The starting design was an antibody Fv modelled against a DUF1659 domain-containing protein from Bacilli.

Target sequence: MAVAELMKSSLQLVFVNGTDMETGKSLYKSKTFNNVKTAATADQLYAIAEAISGLQELPLYMVHRKDSTDIHQG

Starting design: VH: EVQLVQSGPEVKKPGASIKVSCRASGYSFDGSIMTWVRQAPGQGLEWMGWIILVFDETNSAQKFQGRVTMTTDTSTSTAYMEVRSLRSDDTAVYYCARYQYDLEIPVLLIYWGQGTLVTVSS VL: DIVMTQSPLSLPVTLGQPASISCRSSRGSRFSNNNRNFNWFQQRPGQSPRRLIHNASTRDSGVPDRFSGSGSRTDFTLKISRVEAEDVGVYYCMQGLDEQITFGQGTKVEIK

Predicted structure:
């Protein structure tokens, strides 16, 4: 039976960074944390994202969690 | 509900280092940001930096880069802030302040430690 | 380097009278509608600081109605409509920009 094992988690915060006046497209700035504990919960990660957003100038747009999972035979 | 208890006052000589502790009780230490702020006698508040518990990431004020180290020990719910190469103008009360976002009543809560007086004199 | 400049630095006031404290940032947020990074703190004598106002104008829980905040971008104001004895202390503005957090110099409010 195959087993999935979560090996690495990262968190990406995406902030609004203005609008390109020539194209009308939104501009974004990202901050990525690459060594998040794999046991970290969505609640913990979202709370951290909101805390960071409240302590800096750019509005928070999106919060992404990126996981790397090994799949192997158990 | 949440309490932050800091280590006691200390007297240090110039050139030494100091490590101030800040222990949280009542909540999980995870999922929050610990900040450090100091206040020299008769002076204003000065932000030193912050540490994100889950990420082992820090962000220090430009003035303190290279001299300040912030760490955590999640097994004891304790944050640490160390200042190296102390000078007399590092005499201050050092505060920890925990920023915790409440998901149920969406608001960023702040809990302050009682402050730690560090006196640097020869 | 971001500098937050408070005015006045010393504010003697008569009980029951209004008080007004200004804070000017040397560089404001690019989004004037987004004040989430601006706060006011109070520090009573011998105590740790506590936040009064977040998001420039929102009172924290338990903060009396006599405190109000306003402003955006580079210019912010804290008002106390009628000063009470318990309001004695030092008031600080705080703003986060460019991954740095900066406090103003403080305004000492005293009863004269």
């Amino acid at each position: 039976m195959a087993v999935a094992e979560l090996m690495k988690s990262s968190l990406q915060l995406v902030f609004v960074n203005g609008t390109d006046m020539e194209t009308g497209k939104s501009l974004y700035k990202s901050k990525t944390f690459n060594n998040v504990k794999t046991a970290a919960t969505a609640d913990q990660l979202y709370a951290i994202a909101e805390a960071i957003s409240g302590l800096q100038e750019l509005p928070l747009y999106m919060v992404h969690r990126k996981d790397s999972t090994d799949i192997h035979q158990g | 509900e949440v309490q932050l208890v800091q280590s006691g006052p200390e007297v240090k000589k110039p050139g030494a280092s100091i490590k101030v502790s800040c222990r949280a009780s009542g909540y999980s230490f995870d999922g929050s940001i610990m900040t450090w702020v100091r206040q020299a006698p008769g002076q204003g508040l000065e932000w030193m930096g912050w540490i994100i518990l889950v990420f082992d990431e820090t962000n220090s004020a430009q003035k303190f880069q290279g001299r300040v180290t912030m760490t955590t020990d999640t097994s004891t719910s304790t944050a640490y802030m160390e200042v190296r190469s102390l000078r007399s103008d590092d005499t201050a009360v050092y505060y920890c302040a925990r920023y915790q976002y409440d998901l149920e009543i969406p608001v960023l809560l702040i809990y302050w430690g009682q402050g730690t007086l560090v006196t640097v004199s020869s | 380097d971001i500098v937050m400049t408070q005015s006045p630095l010393s504010l003697p006031v008569t009980l029951g009278q209004p008080a007004s404290i200004s804070c000017r940032s040397s560089r404001g947020s690019r989004f004037s509608n987004n004040n989430r990074n601006f706060n006011w703190f109070q520090q009573r004598p011998g105590q740790s600081p506590r936040r009064l106002i977040h998001n420039a104008s929102t009172r924290d829980s338990g903060v009396p109605d006599r405190f109000s905040g306003s402003g955006s971008r580079t210019d912010f104001t804290l008002k106390i409509s009628r000063v009470e004895a318990e309001d004695v202390g030092v008031y600080y503005c705080m703003q986060g920009l460019d991954e740095q957090i900066t406090f103003g110099q403080g305004t000492k409010v005293e009863i004269k």

Every structure and outcome here reflects a computed view of the interface rather than a laboratory measurement. Numbering runs sequentially along each chain, not by an antibody scheme.

The heavy chain covered a largely hydrophobic surface. Its I33, I52, V54 and F55 together lay against target L11, F33, V36, L45, I48, A51 and I52, while its CDR-H3 followed the target helix from D43 to L55. The light chain met a more polar region: its R36 hydrogen-bonded to target S53, its F31 spanned target V16–G18 and L58–P59, and several of its residues surrounded target E57.

Each round altered the parent sequence, the best design so far, and substitutions were carried forward only when they improved the prediction.

## Round 1: CDR-H1 and CDR-L1

With heavy-chain I33S and light-chain S29R, predicted binding was much weaker. Heavy-chain I33 had rested on target A51 and I52, whereas serine made no lasting contact. The new arginine reached target E57, but other contacts with target F33, Q56 and P59 disappeared. Uncovering the hydrophobic helix face probably contributed to the loss.

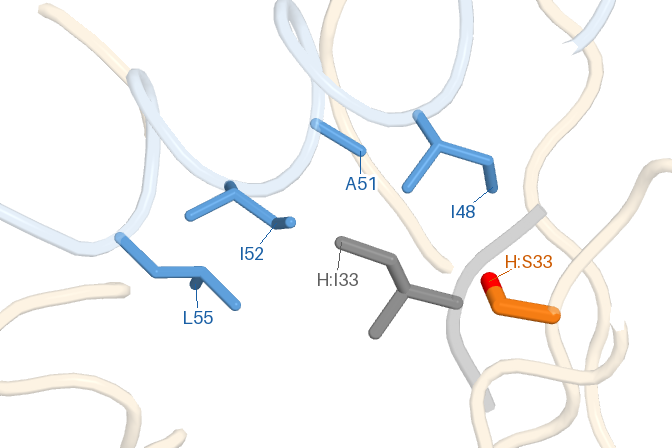
Heavy-chain I33S is shown with target I48, A51, I52 and L55, with the old side chain gray, the new one orange and target residues blue. In every panel, a dashed line is a polar contact in that particular model; the description keeps to bonds found in a majority of the models.

## Round 2: CDR-H2

Heavy-chain V54A/F55Y left predicted binding essentially unchanged. Alanine gave up target I48, and tyrosine exchanged target L11, F33 and L45 for K37 while keeping V36 and I48. A new salt bridge between heavy-chain D30 and target K37 may have helped offset the thinner hydrophobic packing.

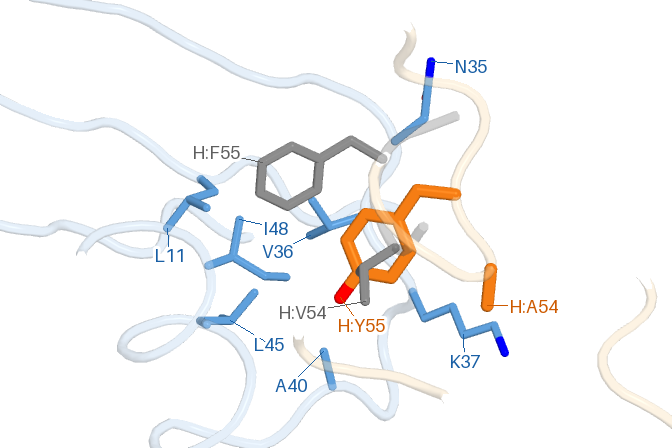
Heavy-chain V54A/F55Y is shown near target L11, V36, K37, L45 and I48.

## Round 3: CDR-L1

Light-chain N34Y/R36G scored about level with the parent sequence. Glycine removed the arginine's hydrogen bond to target S53, but tyrosine bonded to that serine instead and lay along target E57, L58 and P59. One position apparently took over the other's role.

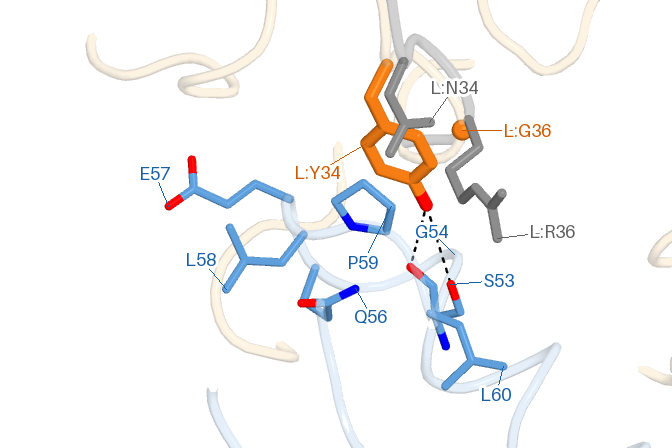
Light-chain N34Y/R36G appears beside target S53, G54 and Q56–L60.

## Round 4: CDR-H2, CDR-L1 and CDR-L3

Heavy-chain L53Q with light-chain R36K/L97R improved predicted binding, and all three entered the parent sequence. Light-chain L97 had simply leaned on target E57; arginine added a salt bridge to it and a backbone hydrogen bond with target L55. Light-chain K36 preserved the bond to target S53, although light-chain R27 lost its bridge to target E57.

Heavy-chain Q53 only grazed target K37, but neighbouring heavy-chain V54 gained a backbone hydrogen bond with that lysine. The new polar contacts plausibly explained the gain, though no substitution was tested alone.

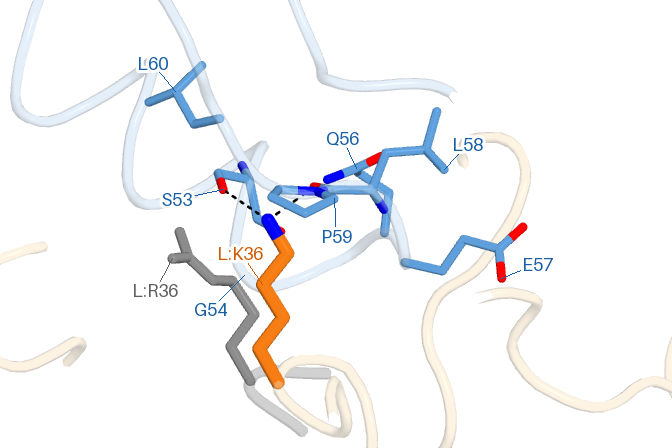
Light-chain R36K is drawn with target S53, G54 and Q56–L60.

## Round 5: CDR-H3, CDR-L1 and CDR-L3

Predicted affinity was far lower with heavy-chain Y101F and light-chain G28R/G96L. Phenylalanine retained the tyrosine's contacts with target A47 and E50, and the arginine found no stable partner. Light-chain L96 met target L55 while light-chain I101 lost it, and the heavy-chain V54 bond to target K37 vanished. Replacing two glycines may have strained the loops, but the contacts did not single out a cause.

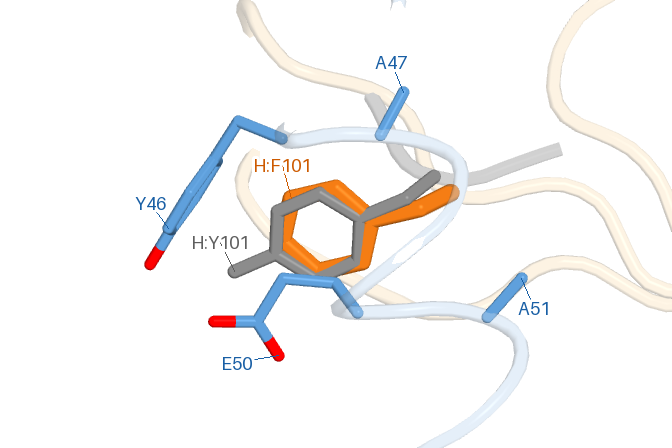
Heavy-chain Y101F is shown against target Y46, A47, E50 and A51.

## Round 6: CDR-H1 and CDR-L1

Heavy-chain S32R with light-chain R30H/F31I reduced predicted binding. Heavy-chain position 32 remained peripheral. The histidine kept a hydrogen bond to target N17 but not the backbone bond to target E57, and isoleucine lost the phenylalanine's contact with target G18. A branched side chain may have covered this glycine-containing strand less well than a flat ring.

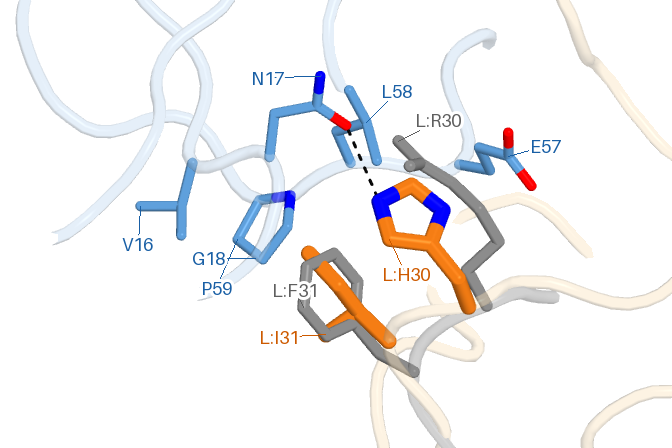
Light-chain R30H/F31I appears with target V16–G18 and E57–P59.

## Round 7: CDR-H1, CDR-H3 and CDR-L1

The combination of heavy-chain G31R/Y99V and light-chain K36S scored far below the parent sequence. Valine no longer reached target L55 as the tyrosine had, and serine lost the lysine's hydrogen bond to target S53. The arginine formed a salt bridge with target D43, which seemingly could not compensate for shortening two contacting side chains.

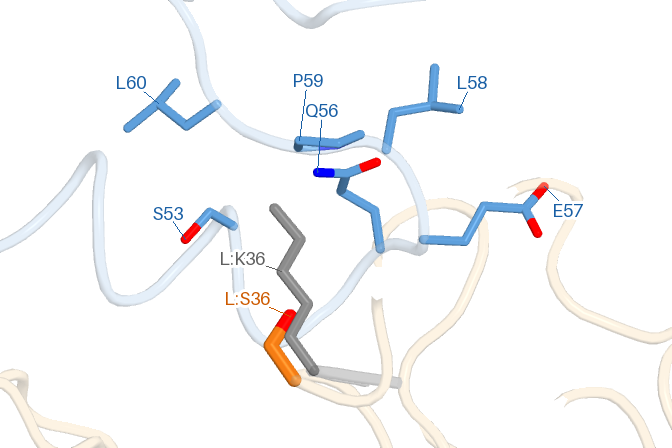
Light-chain K36S is shown beside target S53 and Q56–L60.

## Round 8: CDR-H1 and CDR-H3

Heavy-chain I33S/Y99E/L103R made predicted binding much weaker. The original side chains had covered target D43, Y46, A47, A51, I52 and L55. The variant could not be placed reliably, so its contacts were unknown. Putting polar or charged groups along so much of a mostly nonpolar helix face was a likely cause.

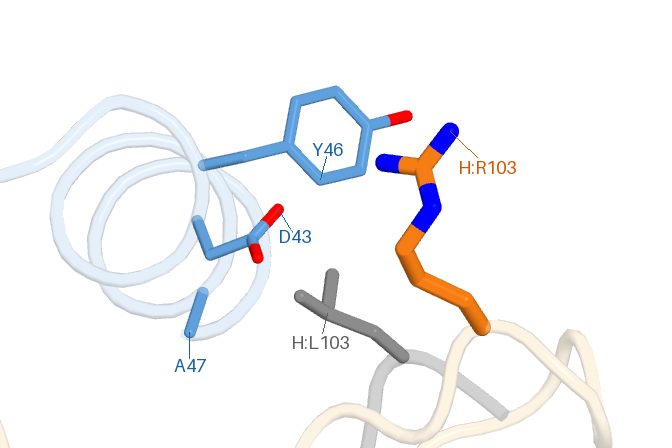
Heavy-chain L103R is drawn with target D43, Y46 and A47.

## Round 9: CDR-L1 and CDR-L3

For light-chain F31L/N34H/E99K, predicted affinity was far lower. Leucine held target L58 and P59 but released N17 and G18. Lysine replaced a salt bridge to target K31 with two neighbouring positive charges. That repulsion and the missing ring probably outweighed the histidine's added packing along target E57–P59.

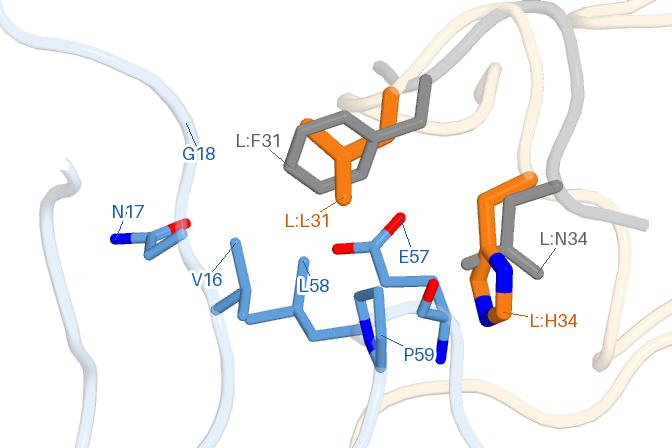
Light-chain F31L/N34H is shown with target V16–G18 and E57–P59.

## Round 10: CDR-H2 and CDR-L1

Predicted binding was stronger with heavy-chain F55L and light-chain R30S, and both joined the parent sequence. Leucine touched the same target residues as phenylalanine: L11, F33, V36 and I48. Serine gave up the hydrogen bonds to target N17 and E57, suggesting that they were dispensable. Leucine may have fitted the hydrophobic patch more comfortably, but the contacts alone did not explain the gain.

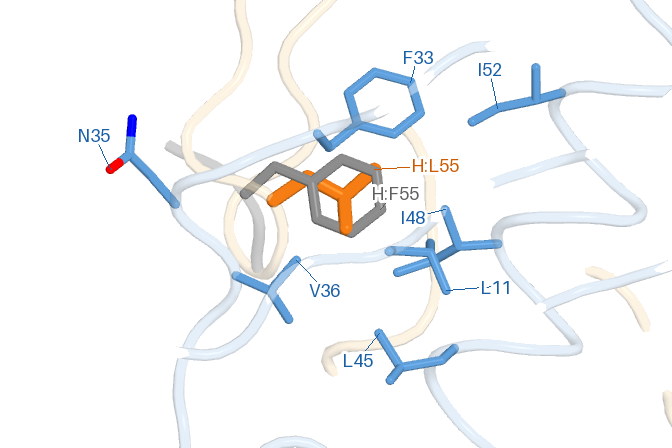
Heavy-chain F55L appears among target L11, F33, V36, L45 and I48.

## Round 11: CDR-H1 and CDR-L3

After heavy-chain D30Y and light-chain D98G, predicted binding was about the same. Tyrosine extended the aspartate's contact with target Q44 to K37, A39 and A40. Glycine made a backbone hydrogen bond to target E57 from a previously unengaged position. These extra contacts brought no clear benefit, and neither substitution was kept.

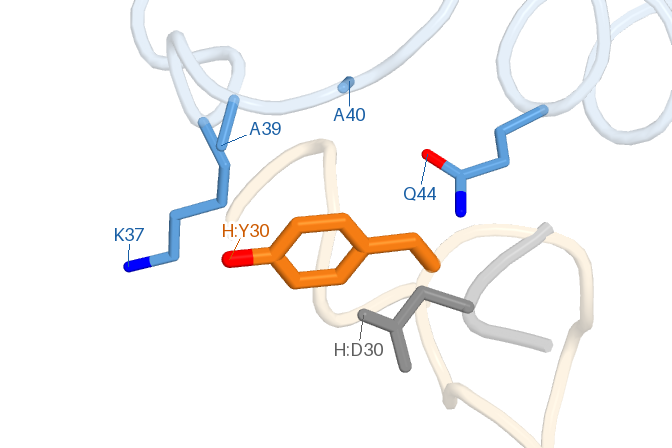
Heavy-chain D30Y is shown near target K37, A39, A40 and Q44.

## Round 12: CDR-L1

Light-chain K36E/N37D made little difference to predicted affinity. Glutamate still hydrogen-bonded to target S53, despite approaching the like-charged target E50, and aspartate stayed against target Q56 and E57. The hydrogen bond from light-chain position 36 thus seemed to matter more than its charge.

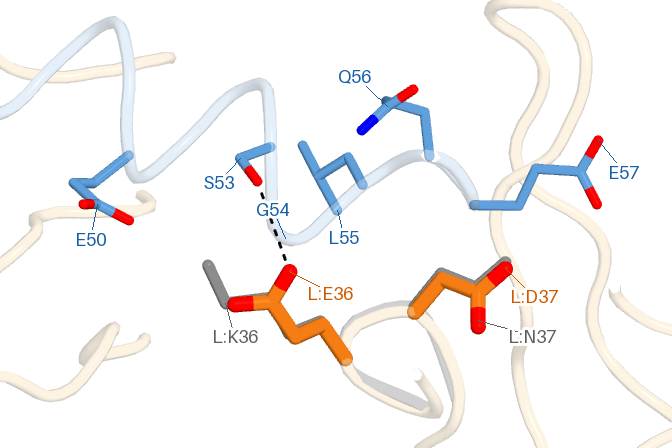
Light-chain K36E/N37D is drawn beside target E50 and S53–E57.

## Round 13: CDR-H2 and CDR-L3

Heavy-chain L55Q/D56H with light-chain R97H scored below the parent sequence. Glutamine bonded to the backbone of target N34 but lost target L11 and I48, while heavy-chain H56 made no persistent contact. Light-chain H97 kept the backbone bond with target L55 but lost the salt bridge to target E57, which light-chain R27 regained. Both a polar group in the hydrophobic patch and the loss of the arginine could have contributed.

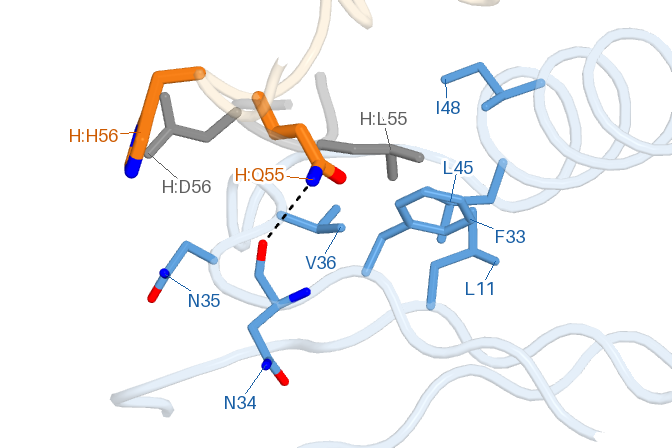
Heavy-chain L55Q/D56H appears with target L11, F33–V36, L45 and I48.

## Round 14: CDR-H1, CDR-L1 and CDR-L3

Predicted binding was reduced by heavy-chain I33F with light-chain S29G/I101W. Phenylalanine kept target A51 but shifted from I52 to L55, which the tryptophan also contacted; glycine removed only a marginal contact. Meanwhile heavy-chain Y99 lost target L55, and heavy-chain L103 lost target Y46 and A47. The larger rings may have displaced CDR-H3, outweighing new light-chain backbone bonds to target L55.

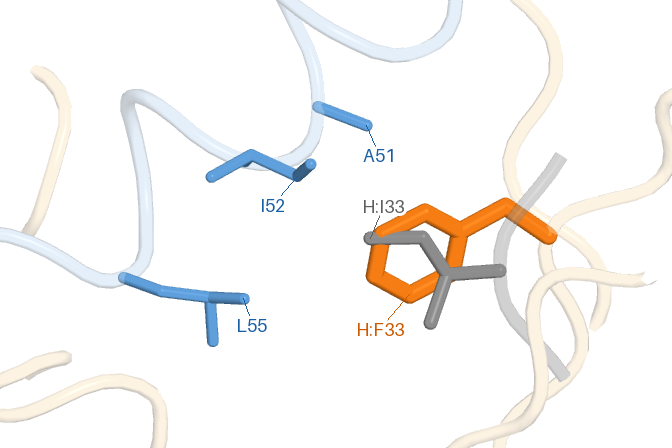
Heavy-chain I33F is shown against target A51, I52 and L55.

## Round 15: CDR-H1 and CDR-L3

Heavy-chain D30H/G31L and light-chain D98I gave lower predicted affinity. Contact with target Q44 passed from heavy-chain position 30 to 31, and the new isoleucine reached target I52. However, heavy-chain L55 lost target L11, light-chain I101 lost target L55, and the salt bridge between light-chain E99 and target K31 broke. The added bulk apparently cost more in established contacts than it supplied.

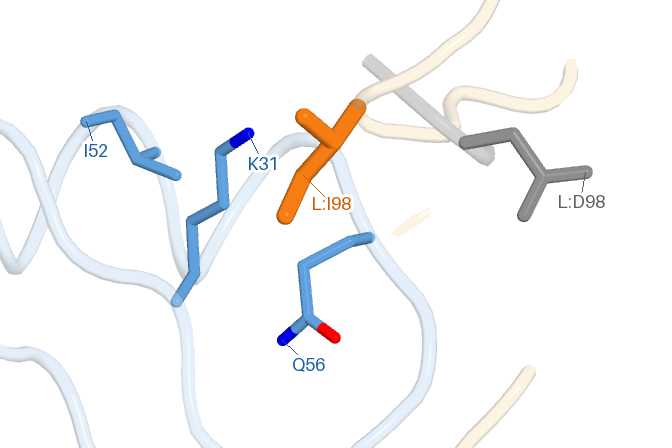
Light-chain D98I is drawn with target K31, I52 and Q56.

## The resulting design

The best design came from round 10 and carried heavy-chain L53Q/F55L and light-chain R30S/R36K/L97R. Its predicted binding was much stronger than that of the starting design, and its interface was modelled with confidence.

Final design: VH: EVQLVQSGPEVKKPGASIKVSCRASGYSFDGSIMTWVRQAPGQGLEWMGWIIQVLDETNSAQKFQGRVTMTTDTSTSTAYMEVRSLRSDDTAVYYCARYQYDLEIPVLLIYWGQGTLVTVSS VL: DIVMTQSPLSLPVTLGQPASISCRSSRGSSFSNNNKNFNWFQQRPGQSPRRLIHNASTRDSGVPDRFSGSGSRTDFTLKISRVEAEDVGVYYCMQGRDEQITFGQGTKVEIK

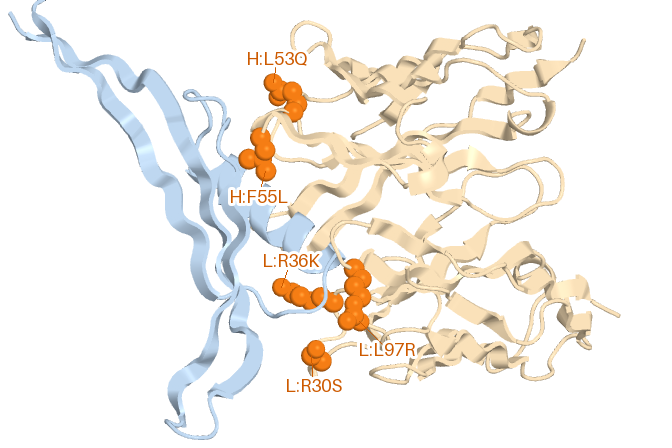
The whole final complex is shown with the target pale blue, the binder pale orange and side chains that differ from the start as orange spheres.

## What the predictions favored

On the heavy chain, the predictions favored nonpolar coverage of the target helix and adjoining patch. That meant isoleucine at position 33 over target A51 and I52, leucine at 55 against target L11, F33, V36 and I48, and tyrosine at 99 reaching target L55. Heavy-chain Y101 and L103 continued along the helix, and the backbone of heavy-chain V54 paired with target K37.

On the light chain, they favored an aromatic ring at position 31, a hydrogen-bond partner for target S53 at 36, and complementary charges: arginine at 97 for target E57 and glutamate at 99 for target K31.

Because substitutions always came in groups, these preferences remained inferences. They argued against small or polar replacements at heavy-chain 33 and 99, glutamine at heavy-chain 55, a positive charge facing target K31, and extra bulk around target I52 and L55, even where it created new contacts.